# Designing a minibinder against a sea star C1q domain

How does a small protein hold on to a site that mixes greasy side chains, charges and exposed backbone? On this C1q domain-containing protein from Patiria miniata, a binder has to cover nonpolar surface without burying polar groups that have no partner.

Target: MKIYVATIISIALLLGNSVNFGDSTPQVRRVDRSSRLARFETRDLRVLVGLLARETSVNQRVAFTAVRTTNTDVSTSNDTPLPFEKTETLLPGTSFDLKTGTFTCSVPGTYVFMFSALKFHPSSDLFVFLRKNGDIVVTSISTDSIHNEQVSGSAVLALQQGDTVYLTLYGKAFSGSWQQTTFSGFLLYPE

Starting 64-residue minibinder: MKKVTEDDVIKAFRKAKKAYDKYREENDIDNDDEEFEYYLKDDDLPDFAFFFKGKTATVIPLKN

Predicted complex (target, then binder):
């Protein structure tokens, strides 16, 4: 039996497509009248494409960090997402509903999600389910009956517009003023 | 294709934990620094991969 803890983070940077910037260094030259239109037009098109690409990249920034600040009641319902009390991070345009603890995708792409929850002893086992559209993607579990223990997990998910990502629990998670139960996500790159 | 339920994961985990605890006892493993993997195939459950360390585990449903 081999021993390891698998963190399911697949960085899609090695598999993703990239926008090509800097195929060539822009050249600044005094342009005579006969070539000014052709050279100006070509250089301006490359600059405009670069500005549009940067602006598109900035406008497609998606990130949140949600935290719980009160005790979490046990939920054994498959349909009951874990709610959160506030966001430490919520970039403009990011759809995260605190009441349902649900991220809703508006920009299709590859996302990274991370979660952490504190199991408070001597409670029963804590299962934290990460779900995409209701489907269980990864589960992190603590069975420690003696010590408080942090249960953490992560996943890289390809999402389409309207996809939902949220946490559900079996057992009890604790979070107080130290914000020990968290859920975060960000867009790695758009589709 | 059959959806993996919360109950499937809980049942599968309890089986996997029994195997993990037995392995630790038989090999005199009393530290929490070692990591273990266990692949569950059970006719009544979906297939799962389990990754244990100390008192924690990560569970991934496998494609069927």
């Amino acid at each position: 039996m081999k021993i390891y803890v698998a963190t399911i983070i697949s960085i899609a940077l090695l598999l993703g497509n990239s926008v090509n910037f800097g195929d060539s260094t822009p050249q600044v030259r005094r342009v005579d009248r006969s070539s000014r239109l052709a050279r100006f037009e070509t250089r301006d098109l490359r600059v405009l494409v670069g500005l549009l690409a940067r602006e598109t990249s900035v406008n497609q920034r998606v990130a949140f960090t949600a935290v719980r600040t009160t005790n979490t009641d046990v939920s054994t319902s498959n349909d009951t997402p874990l709610p959160f009390e506030k966001t430490e991070t919520l970039l403009p345009g990011t759809s995260f509903d605190l009441k349902t603890g649900t991220f809703t995708c508006s920009v299709p792409g590859t996302y990274v999600f991370m979660f952490s929850a504190l199991k408070f002893h001597p409670s029963s086992d804590l299962f934290v389910f990460l779900r995409k559209n209701g489907d269980i993607v990864v589960t992190s579990i603590s069975t420690d009956s003696i010590h408080n223990e942090q249960v953490s997990g992560s996943a890289v998910l390809a999402l389409q517009q309207g996809d939902t990502v949220y946490l559900t629990l079996y057992g009890k998670a604790f979070s107080g003023s130290w914000q020990q139960t968290t859920f975060s996500g960000f867009l790695l790159y758009p589709e | 294709m059959k959806k993996v339920t919360e109950d499937d994961v809980i049942k599968a985990f309890r089986k996997a934990k029994k195997a993990y605890d037995k392995y630790r006892e038989e090999n005199d493993i009393d530290n929490d620094d070692e990591e273990f993997e266990y692949y569950l195939k059970d006719d009544d459950l979906p297939d799962f991969a389990f990754f244990f360390k100390g008192k924690t585990a990560t569970v991934i449903p496998l494609k069927n």

Structures and binding outcomes here are all computed predictions, with no measured affinities behind them.

Initially, the binder's first helix lies on target Phe127, Phe129 and Tyr170, while its third strand hydrogen-bonds to the backbone of target Thr139 and Ile141. Each mutant is built on and compared with the baseline, the best design so far. Residues belong to the binder unless assigned to the target.

## Mutant 1

V9I/F13L/Y39H/V59A is a much poorer predicted binder. In the baseline, helix residues Val9 and Phe13 share target Phe127, and strand residue Val59 rests against target Ile141. Tyr39 has no stable contact. Adding bulk at 9 while trimming 13 and 59 may spoil this nonpolar fit, but the mutant has no reliable docked structure to confirm it.

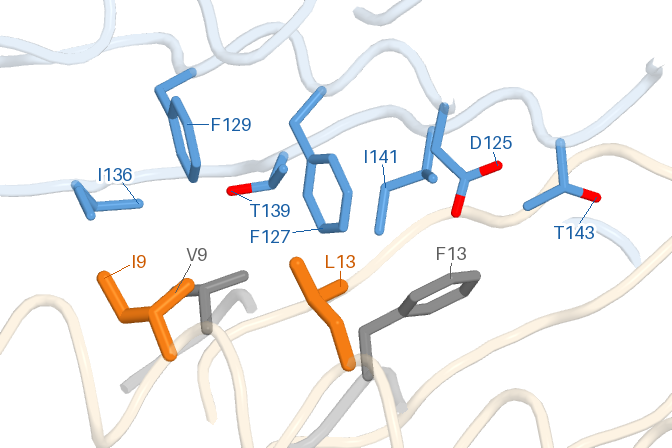
F13L and V9I near target Phe127, Phe129 and Ile141, with old side chains gray, new ones orange and target residues blue. In every panel, a dashed line is a polar contact in that particular model; a bond that most other predictions lack is treated as absent in the text.

## Mutant 2

R14Y/E35S/F51M/A57R brings a large predicted loss. Ala57 pairs its backbone with target Ile141, so arginine there could crowd the strand and put charge beside a hydrophobic group. Phe51 gives up a ring that touched target Tyr4, while Arg14 and Glu35 had little or no contact. With no dependable binding mode, the cause stays uncertain.

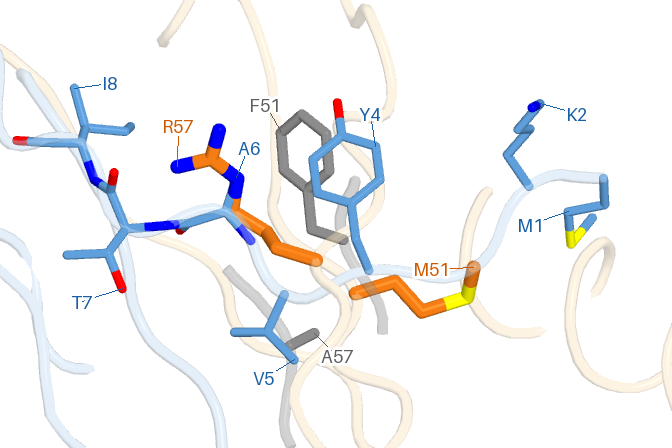
A57R and F51M, shown with target Lys2, Tyr4 and Val5.

## Mutant 3

E6S/E37K/T56Y/A57Y scores far below the baseline. Serine is too short to copy Glu6's contacts with target Phe129, Tyr170 and Arg131. Glu37 reverses charge beside target Lys2, and two bulky rings enter the strand running along target Ile141 and Ser142. Any of these could explain why the complex no longer settles.

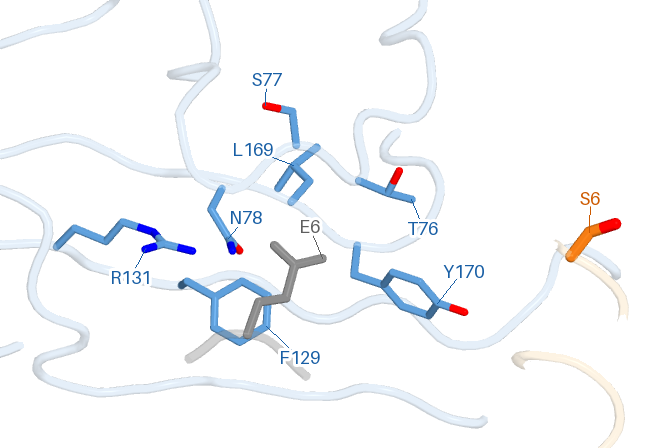
E6S with target Phe129, Arg131 and Tyr170.

## Mutant 4

E6K/F36Y/T56K/V59A is a predicted gain and becomes the baseline. The binder shifts on the target. Lys6 loses glutamate's salt bridge to target Arg131 but still lies against target Phe129 and Tyr170, which suits its long hydrocarbon stem.

In the first strand, Phe36 had no lasting contact, whereas Tyr36 meets target Val28, Arg29 and Arg30. Nearby, Glu35 gains a backbone hydrogen bond to target Val31, and helix residue Tyr23 reaches target Val28.

Thr56 touched target Ser142 and Glu149. Lys56 stays against that glutamate, a sensible neighbour for a positive charge, and hydrogen-bonds to the backbone of target Gln150. Ala59 gives up side-chain contact with target Ile141 but keeps its backbone bond to target Thr139. The newly engaged target loop plausibly helps, though no single replacement can take the credit.

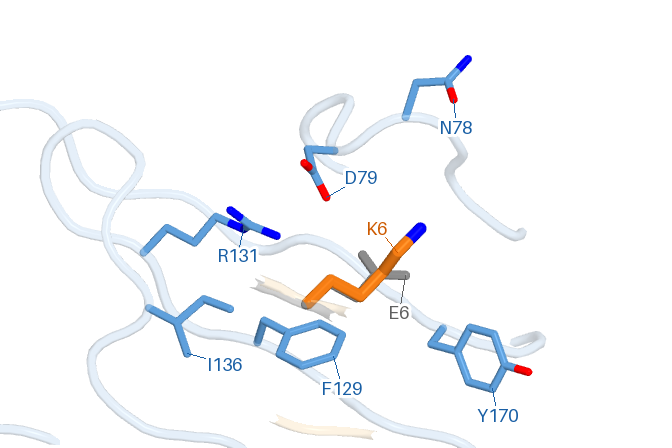
E6K with target Phe129, Arg131 and Tyr170.

## Mutant 5

Y38I/A49Y/A59L/I60V ranks much lower. Tyr38 spreads across target Pro26, Gln27 and Val28, a surface that branched isoleucine probably covers less well. Valine shortens Ile60's reach toward target Leu13, while leucine adds bulk to the paired strand at 59. Ala49 had no regular partner. No trustworthy complex emerges to separate these effects.

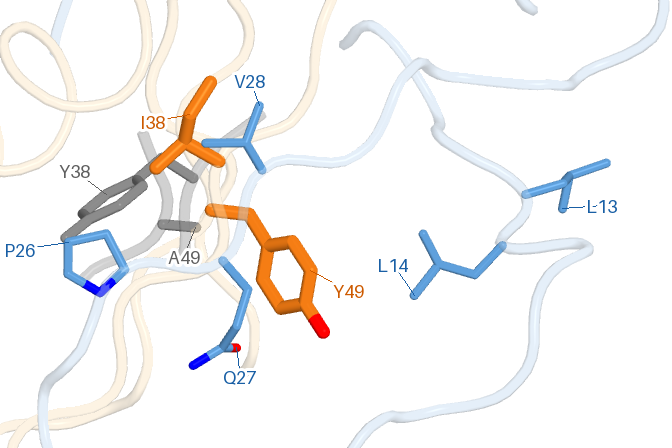
Y38I and A49Y with target Leu13, Pro26, Gln27 and Val28.

## Mutant 6

With K6E/F13N/Y36F/K56T, predicted binding falls sharply. Three replacements restore starting residues, removing both new lysines and Tyr36's hydroxyl. The fourth puts small, polar asparagine where Phe13 covered target Phe127, Ile141 and Thr143. That lost coverage could be costly by itself, so this is no clean test of the reversions.

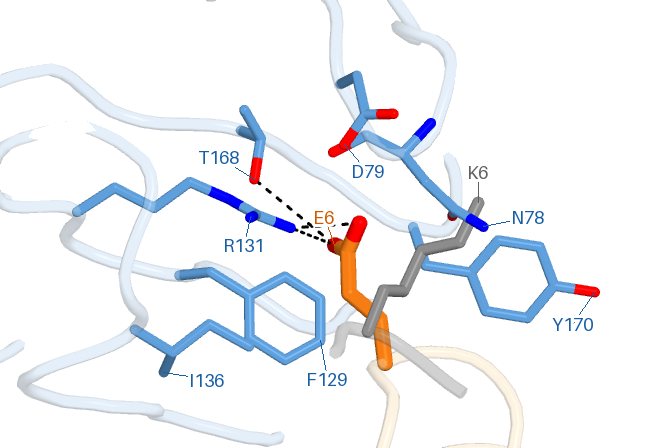
K6E with target Phe129, Arg131 and Tyr170.

## Mutant 7

K17R/Y20R/E35D/K56L is a far poorer predicted binder. Leucine cannot make Lys56's side-chain hydrogen bond or complement target Glu149. Aspartate shortens Glu35 beside target Val31, and the helix gains arginines near target Thr143 and Val28. The lost lysine is one plausible cause, but no convincing docked arrangement is available.

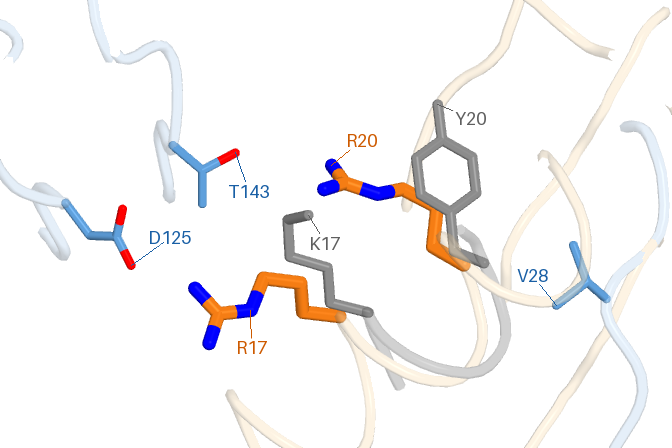
K17R and Y20R with target Val28, Asp125 and Thr143.

## Mutant 8

V9I/E34D/K56T/T58I also scores far below the baseline. Val9 sits among target Phe127, Phe129, Ile136 and Thr139, where an extra carbon may not fit. Shortening loop residue Glu34 could strain its salt bridge to target Arg30, and Lys56's amine disappears again. Thr58 only grazed the target's strand.

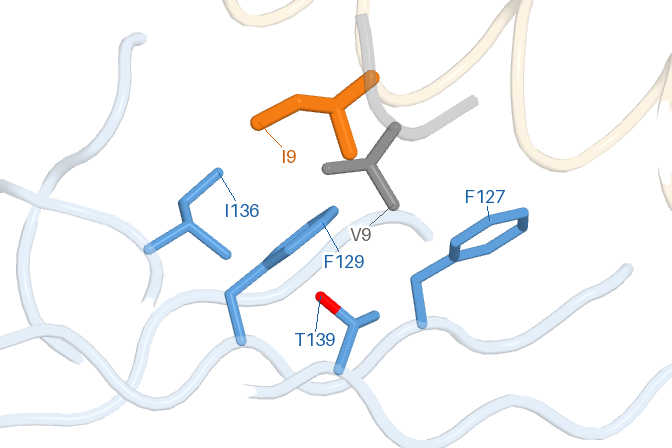
V9I with target Phe127, Phe129, Ile136 and Thr139.

## Mutant 9

For E34N/E35M/L40Q/A49Q, the result is a large predicted loss. Both loop acids become neutral, which rules out the salt bridge from 34 to target Arg30 and changes the side chain against target Val31. Less attraction to this arginine-rich stretch is a reasonable guess. Leu40 merely brushed target Phe21, and Ala49 had no consistent contact.

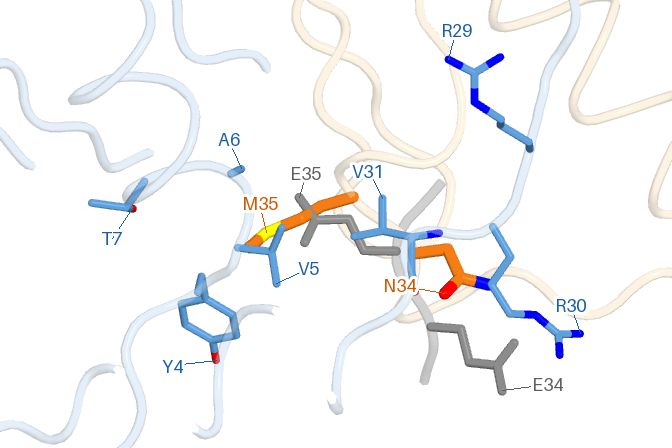
E35M and E34N with target Arg29, Arg30 and Val31.

## Mutant 10

K6Y/K17E/Y36K/E37D ranks far lower. Lysine replaces Tyr36's ring beside target Arg29 and Arg30, inviting repulsion, while aspartate shortens the side chain that formed a salt bridge from 37 to target Arg29. On the helix, a rigid ring replaces Lys6 against the target's aromatics, and Lys17 reverses charge beside target Thr143. Either face could be responsible.

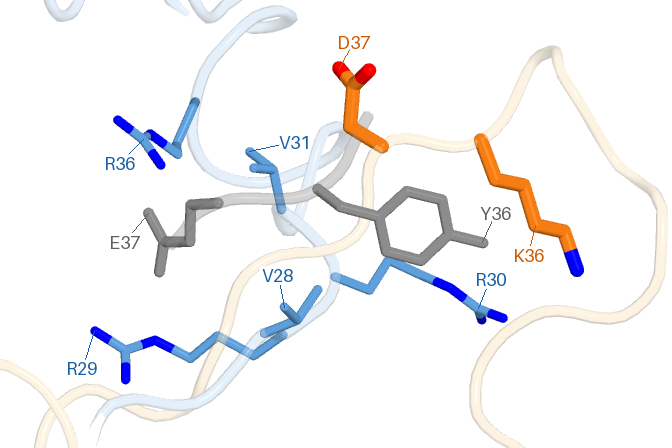
E37D and Y36K with target Val28, Arg29, Arg30 and Val31.

## Mutant 11

V4F/R14E/E34M/D47N comes out as a much poorer predicted binder. Methionine cannot keep Glu34's salt bridge to target Arg30, and loop residue Asp47 loses its charge beside target Phe21. Val4 and Arg14 only skimmed target Ile136 and Tyr170, respectively. These contacts do not clearly explain so large a drop.

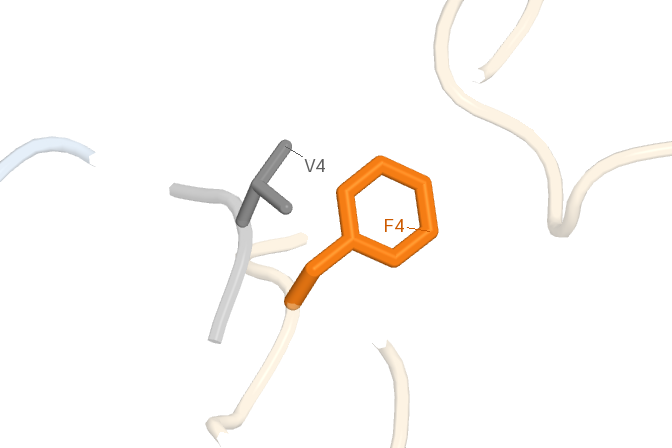
V4F, with no target residue close enough to be drawn.

## Mutant 12

K2R/F13H/Y36F/A49L gives a steep predicted loss. Histidine puts a smaller, more polar ring against target Phe127 and Ile141, and phenylalanine removes Tyr36's hydroxyl beside target Arg29 and Arg30. Neither Lys2 nor Ala49 held a contact. Without a stable docked model, the loss cannot be assigned to one replacement.

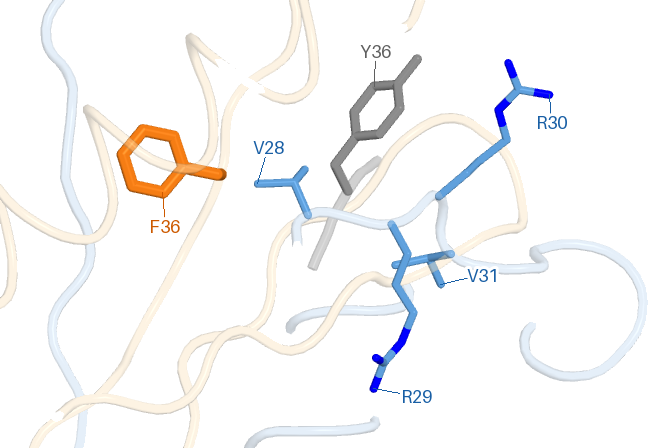
Y36F with target Val28, Arg29, Arg30 and Val31.

## Mutant 13

K11R/F13H/I29V/F51V scores above the baseline and replaces it. His13 keeps phenylalanine's contacts with target Phe127 and Ile141, losing the one with target Thr143, so a flat polar ring evidently fits. F13H therefore seems unlikely to explain mutant 12 alone, which turns suspicion toward its other replacements, including Y36F.

Positions 11 and 29 have no persistent target contact before or after, and Val51 loses Phe51's faint touch on target Leu13. Elsewhere, Lys6 gains a hydrogen bond to the backbone of target Ser77. That may help, but the contacts do not reveal which replacement drives the gain.

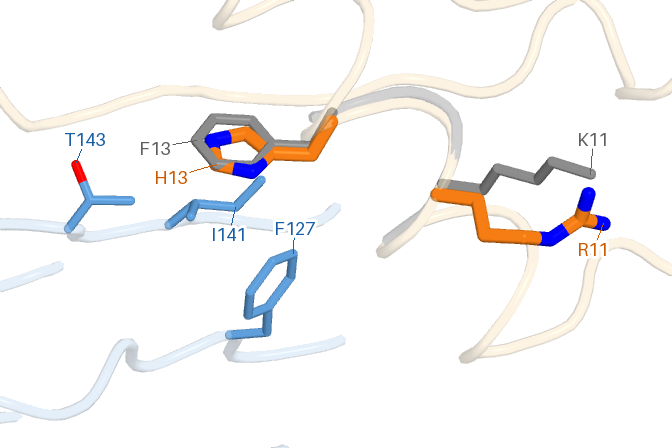
F13H and K11R with target Phe127, Ile141 and Thr143.

## Mutant 14

K6R/V9I/E35P/A49S is a large predicted loss. Proline lacks a backbone NH and restricts the loop, threatening Glu35's pairing with target Val31. Arginine may not reproduce Lys6's bond to target Ser77, and isoleucine again enlarges the well-surrounded position 9. Ala49 was only marginally near target Leu13.

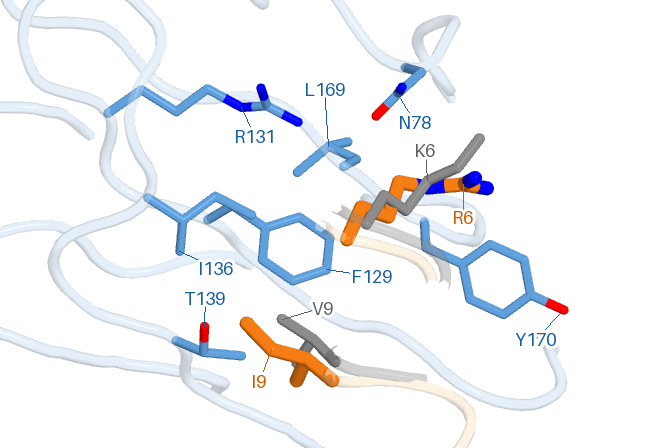
K6R and V9I with target Phe129, Arg131, Ile136 and Tyr170.

## Mutant 15

V4N/T5V/E35W/T58Y ranks far below the baseline. Tryptophan at 35 and tyrosine at 58 add large rings at or beside backbone pairings, near target Val31 and Thr139 respectively. Val4 and Thr5 hardly reached target Ile136. Crowding is plausible, though no well-defined complex shows it.

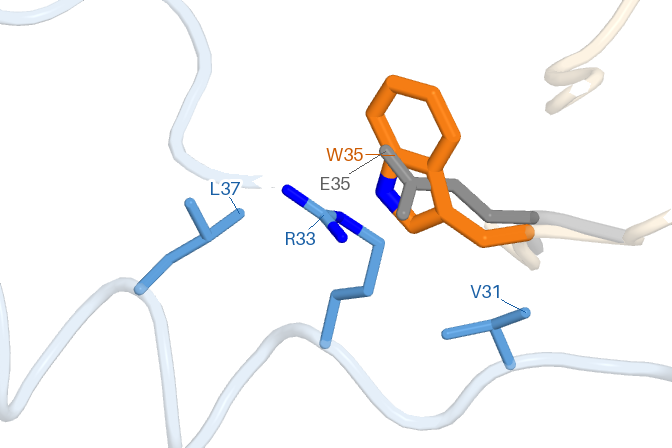
E35W with target Val31, Arg33 and Leu37.

## What this target wants from a binder

The best design is mutant 13, a better predicted binder than the start, with a confidently modelled interface. It carries E6K/K11R/F13H/I29V/F36Y/F51V/T56K/V59A.

Final sequence: MKKVTKDDVIRAHRKAKKAYDKYREENDVDNDDEEYEYYLKDDDLPDFAFVFKGKKATAIPLKN

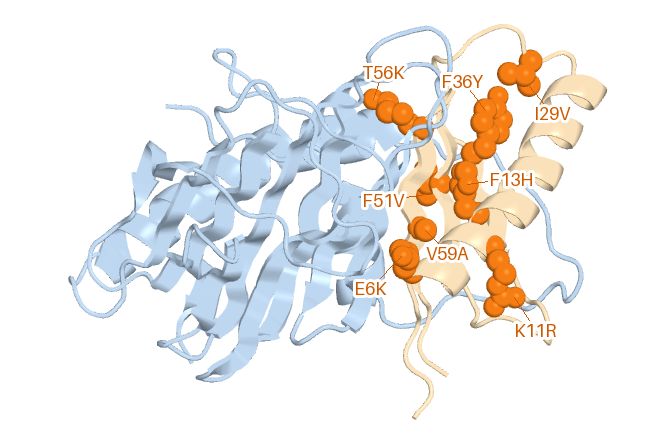
The whole final complex, with the target pale blue, the binder pale orange and side chains that differ from the start as orange spheres.

The predictions favor a helix that covers target Phe127, Phe129 and Tyr170, using a long lysine at 6, compact valine at 9, nonpolar isoleucine at 10 and a flat ring, histidine or phenylalanine, at 13. Lys3 adds a salt bridge to target Asp135.

They also favor backbone pairing along two stretches. Small alanines at 57 and 59 pair with target Ile141 and Thr139, flanked by Lys56 near target Glu149 and nonpolar Ile60 against target Leu13 and Val138. Glutamates at 35 and 37 pair with target Val31 and Arg29, while Glu34, Tyr36 and Tyr38 cover the target's Pro26 to Arg30 stretch.

The changes to avoid are enlarging 9, adding bulk at 57 to 59, and replacing Glu34, Glu35, Tyr36 or Lys56. Every mutant that did so ranks far lower, but each carried several replacements, so these remain inferences from combinations.